Target, toxin CcdB: MSQFDVHRNNGAHRQTNPFVVVIQSRRFDGARSRVVIPMVDKRANPPIDPQLNPSFEIDGIPVVLHPLQTVSMRADQLGRKVCSLADDSDRIIAAIDLLISSAWG

Starting nanobody, numbered sequentially along its chain: ELQLVESGGGLVQAGGSLTVSCAASGRSFFPLYMGWSRQAPGKERELVAGINFVGKTKYADSVKGRFTISRDNAKNTLYLQMNSLKPEDTAMYYCAALALLEFPDGSDELGVYWGQGTQVTVSG

Structure prediction before any mutation:
């Protein structure tokens, strides 16, 4: 399990958010969890700001990152690892940085 | 509630140094980004320095090389070391965080949190 790994979403909202990308592992009340950003199927009409919601193709599915929905998930809610976005992580990091800049404006 | 409380502001002479601190207290949180903004009278608030969840730092051009941001996760404290201070650095300095906040029911929620600020005044 590495930072920027993409997993299938076996938890809530998996129909519209088929994948999540891991940004950190942590413990929460003794249970292991992951801080993840949902990756939202483009057919669900997600927000499409190109910098805040960068697009990816994951397992043949066009998705966008949704940083405003960043959340902790229990390990049993994560499905199989599908790929890694480590080589493209600067787009993910930039989206997080942009989110804070907008909030500070 | 998560509280961000700045301290360490004050009056300092040009060329001097000052460290401001931001202590986070209250609920457990996971910061995706923490930073310092400043606002001088009659000017817009500007981001001065930030540190993101991977530890990468960012600085405004006007402070680069003079200011250093750091974070002590064990103490839940963010620092801004300011060296070679100039009168134009005079401002209210605000701590901010983009963070997941834990709630008593075990859920969490992403939010943006601000401190009330600490005044830095550079004379001379």

All structures and effects on binding described here came from computation rather than experiment.

## Candidate 1

After p.Phe30Tyr in CDR1, the binder was predicted to hold the target about as tightly as the starting design, which remained the template (the best design so far). Phenylalanine had rested against target Gln24 and Val35, whereas tyrosine lay against target Arg26. Binder Lys56 gained a salt bridge to target Asp90, while binder Leu100 left target Thr70, so gains and losses may have cancelled.

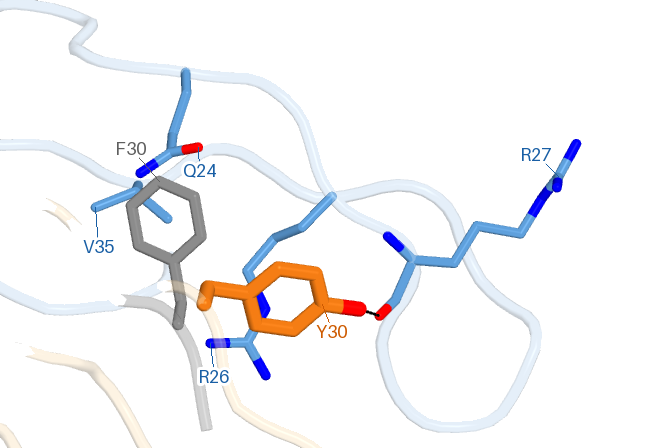
The p.Phe30Tyr swap, old side chain gray and new orange, with target Gln24, Arg26, Arg27 and Val35 in blue. Each close-up shows one of several predicted models, with close polar atoms joined by dashes; the description keeps to bonds found in a majority of the models.

## Candidate 2

The CDR3 swap p.Glu109Arg was computed to stabilize binding and entered the template. Neither side chain made steady contact with the target, so the charge reversal presumably acted indirectly. The gains appeared in CDR1, where binder Ser28 met target Phe28, the backbone of binder Phe29 hydrogen-bonded to target Arg26, and binder Phe30 reached target Ile23.

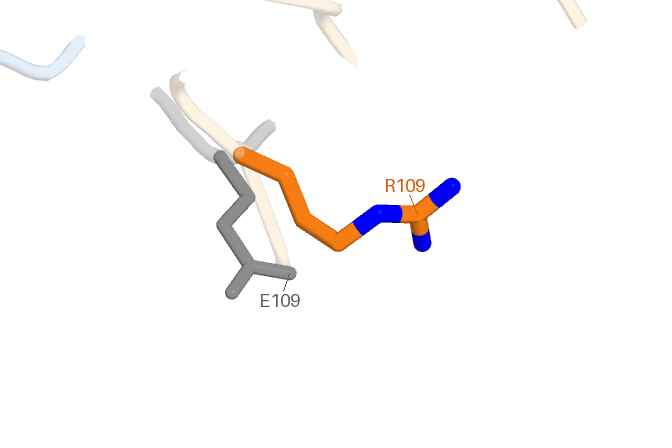
The p.Glu109Arg swap, with no target residue close enough to draw.

## Candidate 3

With p.Phe30Tyr repeated on the new template, predicted binding deteriorated sharply, and the swap was dropped. Tyrosine stayed against target Gln24, Arg26 and Val35 but lost Ile23, and the backbone bond from binder Phe29 to target Arg26 disappeared. Given the earlier neutral result, CDR1 may have settled into a position less able to accommodate the added hydroxyl.

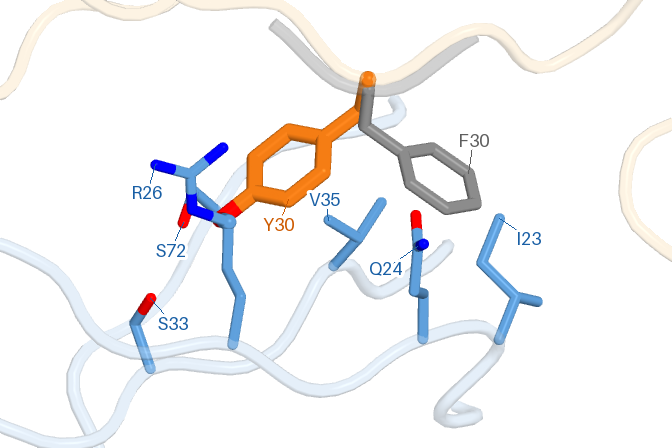
The p.Phe30Tyr swap beside target Ile23, Gln24, Arg26 and Val35.

## Candidate 4

After p.Gly55Asp in CDR2 with p.Asp108Ser and p.Val112Ile in CDR3, the binder was predicted to grip the target more tightly, and all three swaps were carried forward. Binder Ser108 kept aspartate's hydrogen bond to the backbone of target Ser72 and also nestled against that residue. The larger Ile112 exchanged target Ala103 for Trp104, while binder Asp55 made no lasting contact. Binder Glu102 also gained a hydrogen bond to target Ser33. A closer CDR3 fit may have helped, but no swap could be credited alone.

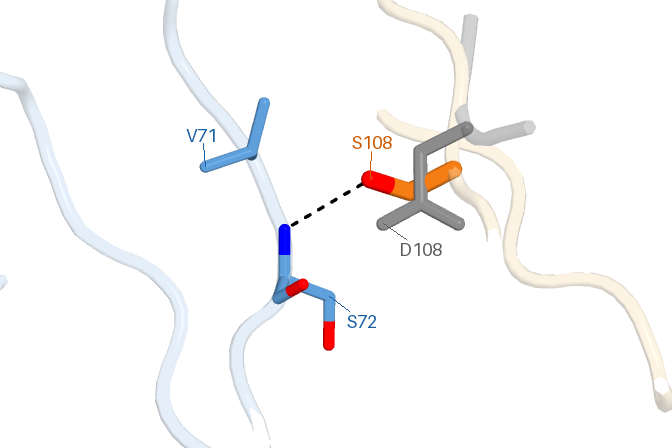
The p.Asp108Ser swap beside target Val71 and Ser72.

## Candidate 5

The CDR3 swap p.Ile112Phe was computed to be neutral for binding and was not kept. Isoleucine had leaned on target Trp104, whereas phenylalanine lay against Leu99 and Ala103 of the neighbouring target helix. One hydrophobic arrangement apparently served about as well as the other.

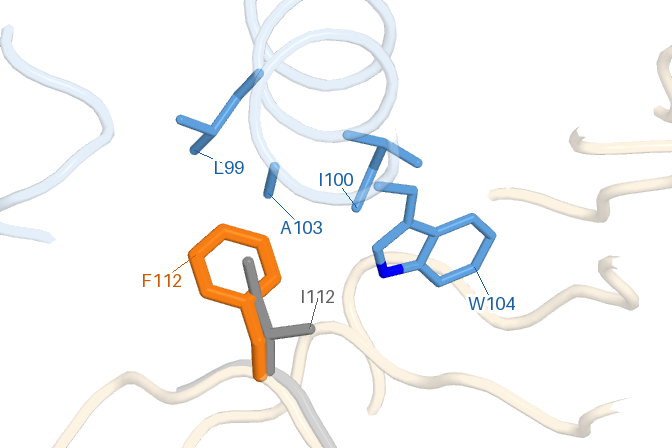
The p.Ile112Phe swap with target Leu99, Ile100, Ala103 and Trp104.

## Candidate 6

With p.Glu102Arg in CDR3, predicted binding held steady, and the template stood. Glutamate had formed a salt bridge with target Arg26 and hydrogen bonds with target Ser33 and Ser72. Arginine gave up Arg26 and Ser33, but kept the Ser72 bond, stayed against target Phe28 and bonded to its backbone. Tolerance of a reversed charge suggested that the salt bridge contributed little overall.

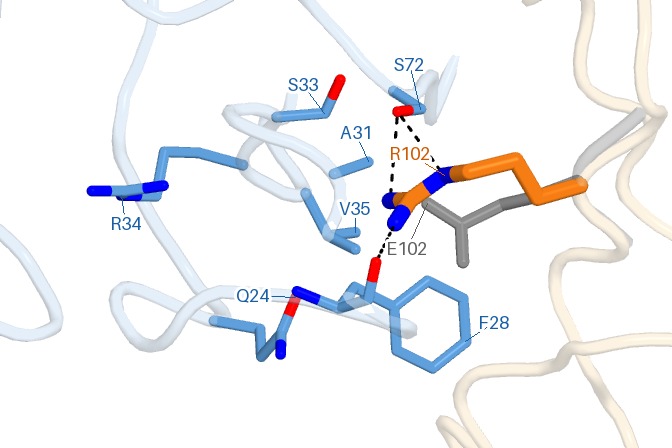
The p.Glu102Arg swap near target Phe28, Ser33 and Ser72.

## Candidate 7

After p.Phe29Tyr in CDR1, the binder was expected to hold on about as tightly as the template, which was retained. Both residues hydrogen-bonded to target Arg26 through the backbone. That interaction does not involve the ring, which probably explained why an added hydroxyl mattered so little.

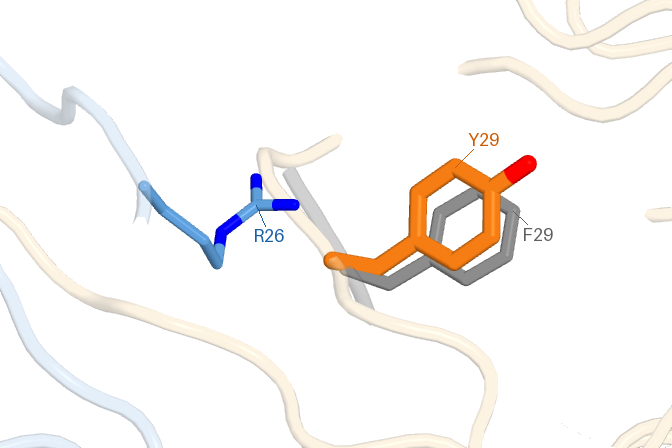
The p.Phe29Tyr swap beside target Arg26.

## Candidate 8

Together, p.Ser28Tyr in CDR1 and p.Leu100Trp and p.Glu102Val in CDR3 were computed to be strongly destabilizing for binding, and none was kept. Binder Leu100 had fitted against target Val35, Thr70, Val71 and Ser72, of which tryptophan retained only Thr70. Binder Tyr28 and Val102 still touched target Phe28 but lacked their predecessors' polar bonds. A poorly fitting indole ring was one plausible cause, although this candidate could not separate the swaps.

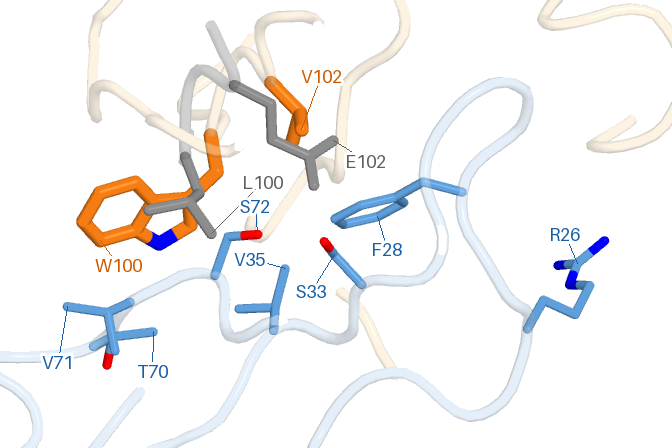
The p.Leu100Trp and p.Glu102Val swaps with target Arg26, Phe28, Val35, Thr70 and Ser72.

## Candidate 9

With p.Phe53Tyr in CDR2, modelled binding stayed level, so phenylalanine remained. Its ring had occupied a hydrophobic patch formed by target Phe4, Ile23, Ile93 and Ile96. Tyrosine kept only Ile23 but added a hydrogen bond to that residue's backbone, which may have offset the lost nonpolar contact.

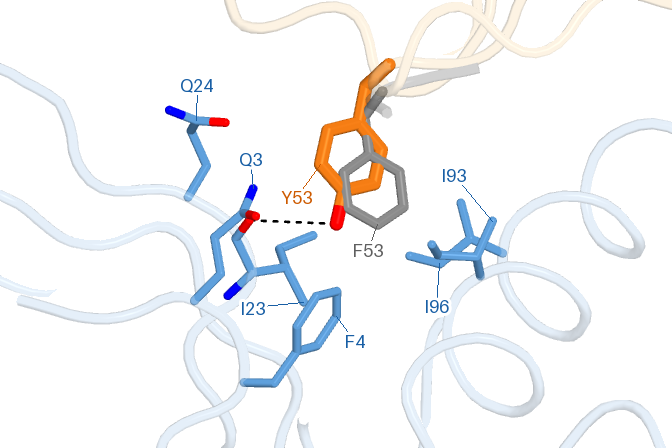
The p.Phe53Tyr swap among target Phe4, Ile23, Ile93 and Ile96.

## Candidate 10

After p.Leu100Met in CDR3, the binder was predicted to hold the target far more loosely, and the swap was discarded. Methionine reached target Thr70 and Val71 but not Val35 or Ser72, and binder Leu110 came away from target Leu68. Since both side chains are hydrophobic and similar in size, leucine's branched shape was probably what suited this site.

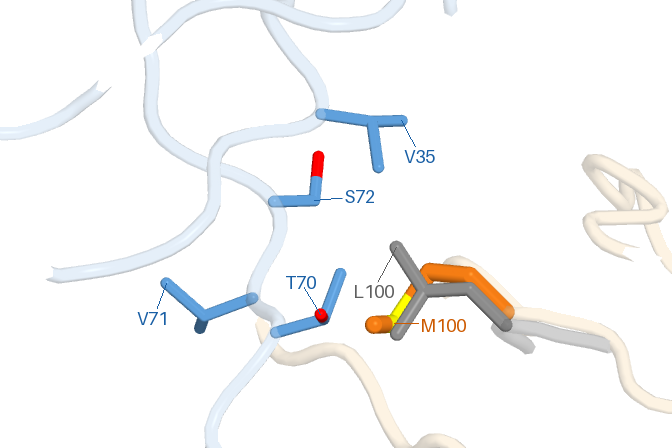
The p.Leu100Met swap with target Val35, Thr70, Val71 and Ser72.

## Candidate 11

The CDR1 swap p.Tyr33Gly was computed to stabilize binding and joined the template. Tyrosine had lain against target Asp97, Ile100 and Trp104, whereas glycine only grazed the latter two. Meanwhile, binder Lys56 formed a salt bridge with target Asp97, and binder Ile112 reached target Ala103. Removing the ring may have opened the acidic residue to lysine and let the binder settle better against the helix.

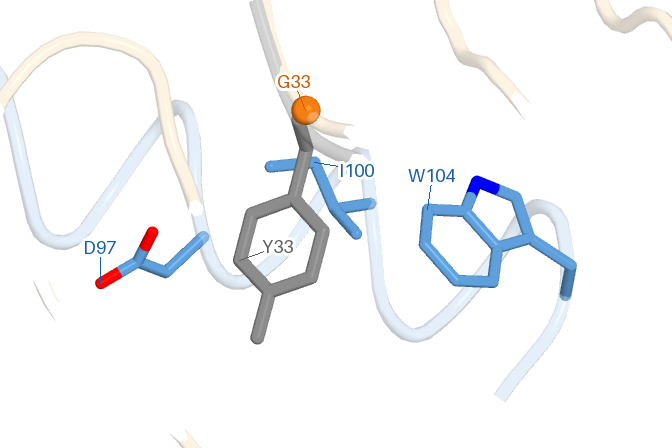
The p.Tyr33Gly swap with target Asp97, Ile100 and Trp104.

## Candidate 12

With p.Lys56Arg in CDR2, predicted binding held steady, and lysine was retained. Arginine replaced the salt bridge to target Asp97 with one to target Asp90 and also rested on target Ile93. A long, positive side chain could apparently pair with either aspartate to similar effect.

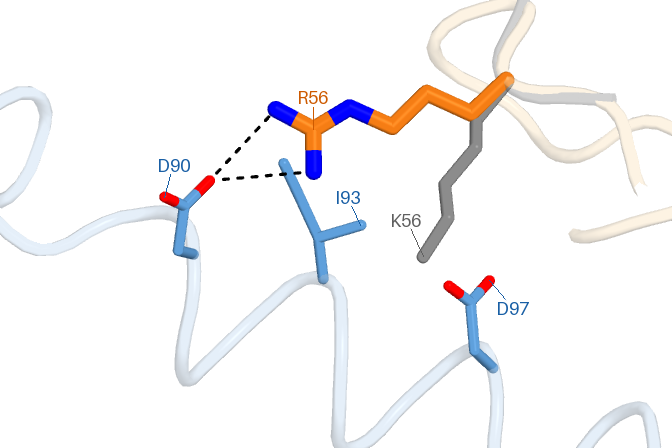
The p.Lys56Arg swap near target Asp90, Ile93 and Asp97.

## Candidate 13

After p.Ser28Glu and p.Gly33Val in CDR1 with p.Leu100Trp in CDR3, the binder was expected to hold on far more loosely than the template, which stood. The complex could not be modelled reliably, so no new contacts were available to explain the result. In the template, binder Ser28 had bonded to target Arg26, binder Gly33 had skirted target Ile100, and binder Leu100 had filled the site beside target Val35.

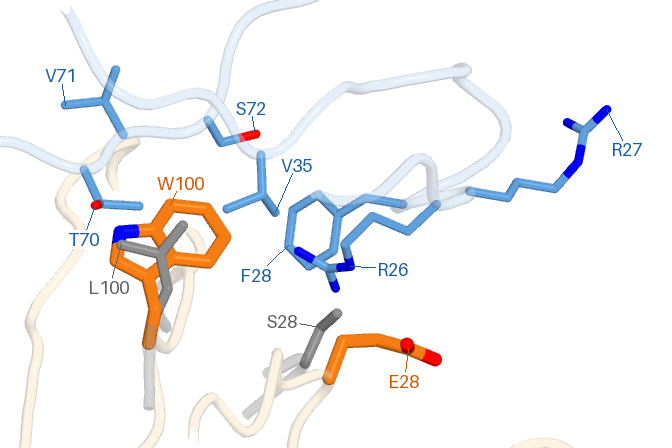
The p.Leu100Trp and p.Ser28Glu swaps with target Arg26, Phe28, Val35 and Thr70.

## Candidate 14

The combination of p.Phe29Gln in CDR1 with p.Leu98Phe and p.Leu110Trp in CDR3 was computed to destabilize binding greatly and was dropped. Binder Phe98 added target Ala103 to leucine's contacts with Leu99 and Ile100, and binder Trp110 reached target Thr70 as well as Leu68. However, binder positions 28 and 29 lost their hydrogen bonds to target Arg26, as did binder Glu102 and Ser108 to target Ser33 and Ser72, respectively. The larger rings may have displaced the loops, though no swap was tested alone.

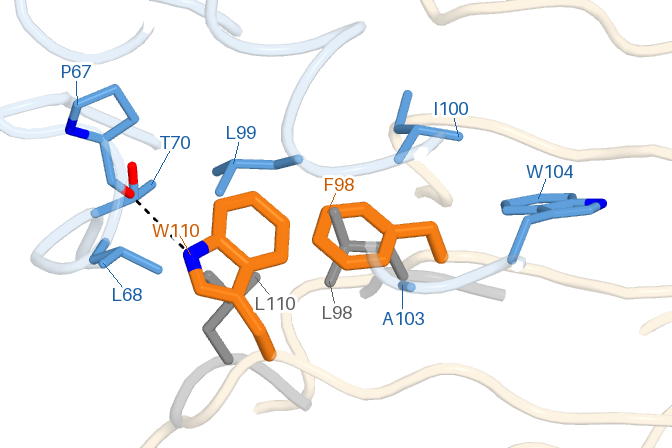
The p.Leu98Phe and p.Leu110Trp swaps with target Leu68, Thr70, Leu99, Ile100 and Ala103.

## Candidate 15

With p.Met34Glu in CDR1, modelled binding scarcely moved, and the template was unchanged. Methionine and glutamate each only brushed target Trp104, and no other contact shifted. The position probably lay too far to the margin of the interface for its charge to matter there.

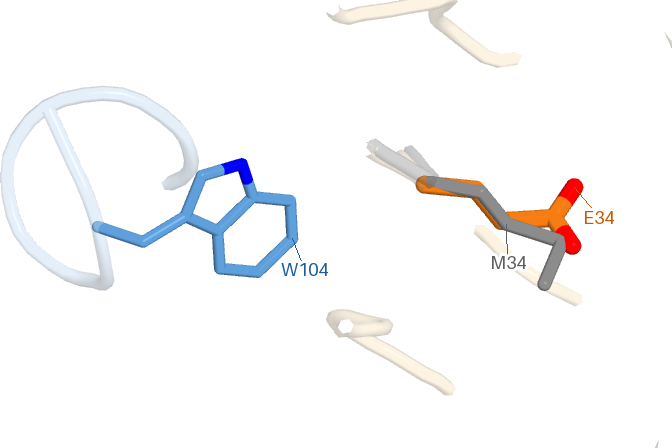
The p.Met34Glu swap near target Trp104.

## Candidate 16

After p.Glu102Leu in CDR3, the binder was predicted to grip about as tightly as the template, and the swap was not adopted. Leucine kept contact with target Phe28 but could not reproduce glutamate's bonds to target Arg26, Ser33 and Ser72. As with arginine earlier, this suggested that those bonds were not all needed, perhaps because polar groups pay a price for shedding water.

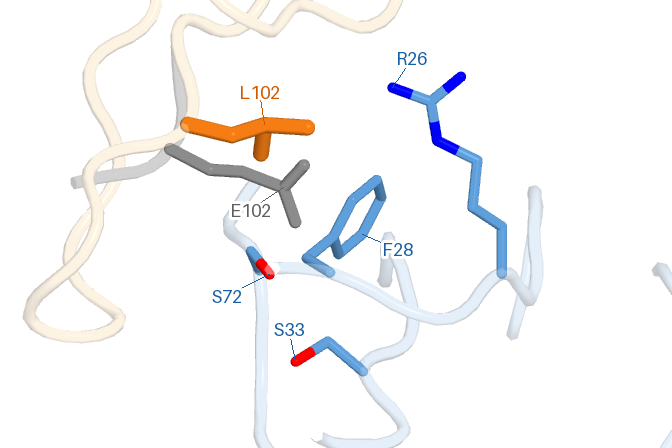
The p.Glu102Leu swap with target Arg26, Phe28, Ser33 and Ser72.

## Candidate 17

On its own, the CDR3 swap p.Leu100Trp was computed to be strongly destabilizing for binding and was discarded. Tryptophan stayed against target Thr70, Val71 and Ser72 but lost Val35, and binder Ser28 and Glu102 lost their polar bonds to target Arg26. Methionine had also missed Val35, supporting the inference that this site depended on leucine's shape. The swap may also have accounted for much of the decline in candidates 8 and 13.

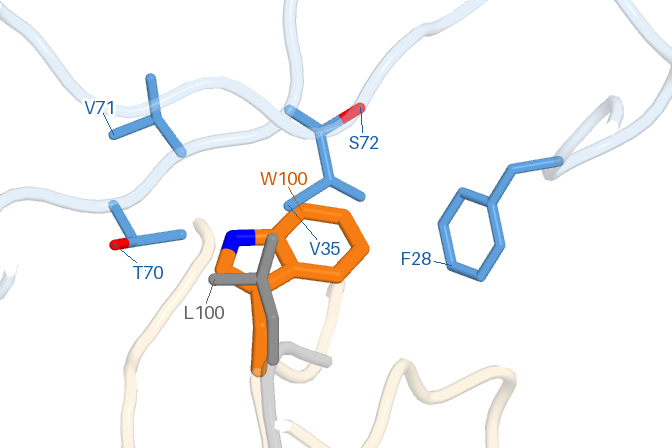
The p.Leu100Trp swap with target Phe28, Val35, Thr70, Val71 and Ser72.

## Candidate 18

With p.Ser28Asn in CDR1 and p.Phe103Leu and p.Ser108Tyr in CDR3, predicted binding deteriorated, and the template stood. Binder Asn28 lost serine's contacts with target Arg26 and Phe28, and binder Leu103 lost a glancing contact with that same phenylalanine. Binder Tyr108 still touched target Ser72 but no longer bonded to its backbone. Links from binder Phe29, Phe30 and Glu102 to target Arg26 were also lost, and the cost could not be assigned to one swap.

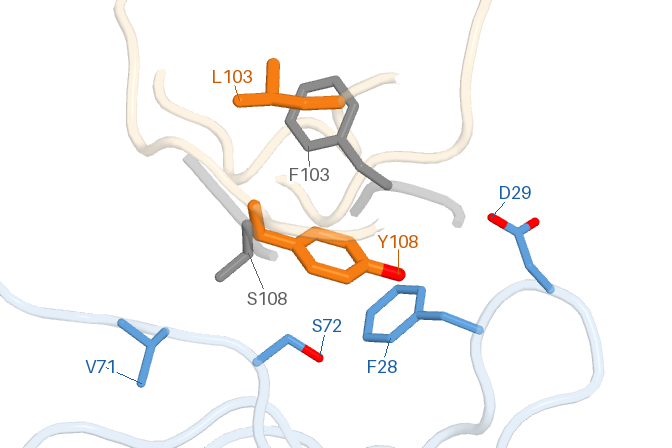
The p.Ser108Tyr and p.Phe103Leu swaps with target Phe28, Asp29, Val71 and Ser72.

## Candidate 19

After p.Ser28Trp in CDR1, the binder was expected to hold the target about as tightly as the template, so serine stayed. Tryptophan gave up target Arg26 and Phe28 and merely skimmed target Val35. Binder Phe29, Phe30 and Glu102 lost the same links to target Arg26 as in candidate 18, which suggested that those losses alone had not caused that candidate's decline.

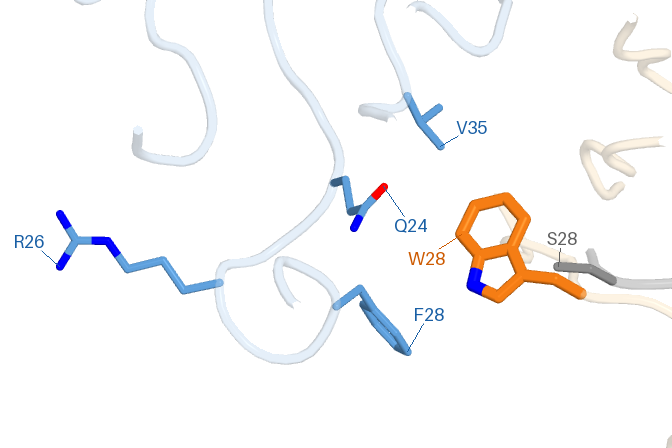
The p.Ser28Trp swap with target Gln24, Arg26, Phe28 and Val35.

## Resulting design

Candidate 11 was the best overall, carrying p.Tyr33Gly, p.Gly55Asp, p.Asp108Ser, p.Glu109Arg and p.Val112Ile. It was predicted to bind far better than the starting nanobody, and its interface was modelled with confidence.

Final sequence: ELQLVESGGGLVQAGGSLTVSCAASGRSFFPLGMGWSRQAPGKERELVAGINFVDKTKYADSVKGRFTISRDNAKNTLYLQMNSLKPEDTAMYYCAALALLEFPDGSSRLGIYWGQGTQVTVSG

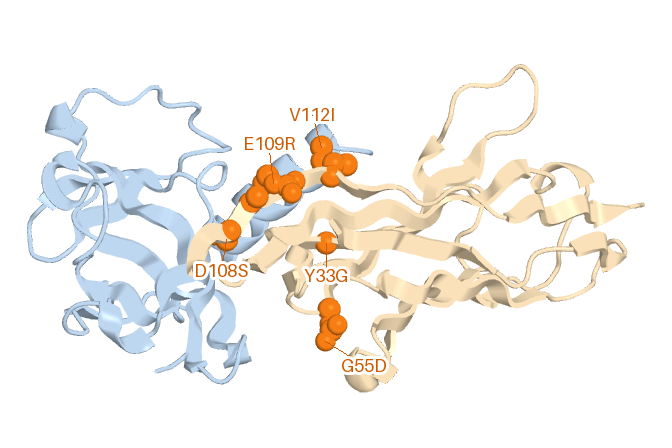
The whole final complex, target pale blue and binder pale orange, with side chains that differ from the start as orange spheres.

## What the predictions favored

The predictions favored a largely hydrophobic interface with closely matched shapes. The clearest preferences were leucine at binder position 100, against target Val35 and Thr70 to Ser72, and, once binder Arg109 was present, phenylalanine over tyrosine at position 30. Binder Leu32, Phe53, Val54, Leu98 and Ile112 covered the target's C-terminal helix, while binder Ala96 and Trp114 met target Trp104, although several of these positions were never varied.

Glycine was favored over tyrosine at binder position 33, with lysine or arginine at 56 reaching a target aspartate. Arginine at 109 helped without steady contact, and binder Asp55, Ser108 and Ile112 were supported only as a group. Binder positions 28, 29, 34, 53, 102 and 112 tolerated the single swaps tried, and the polar bonds to target Arg26 appeared dispensable. The predictions argued against methionine or tryptophan at binder position 100 and, less certainly because those swaps came in combinations, against large aromatic side chains at 98, 108 and 110.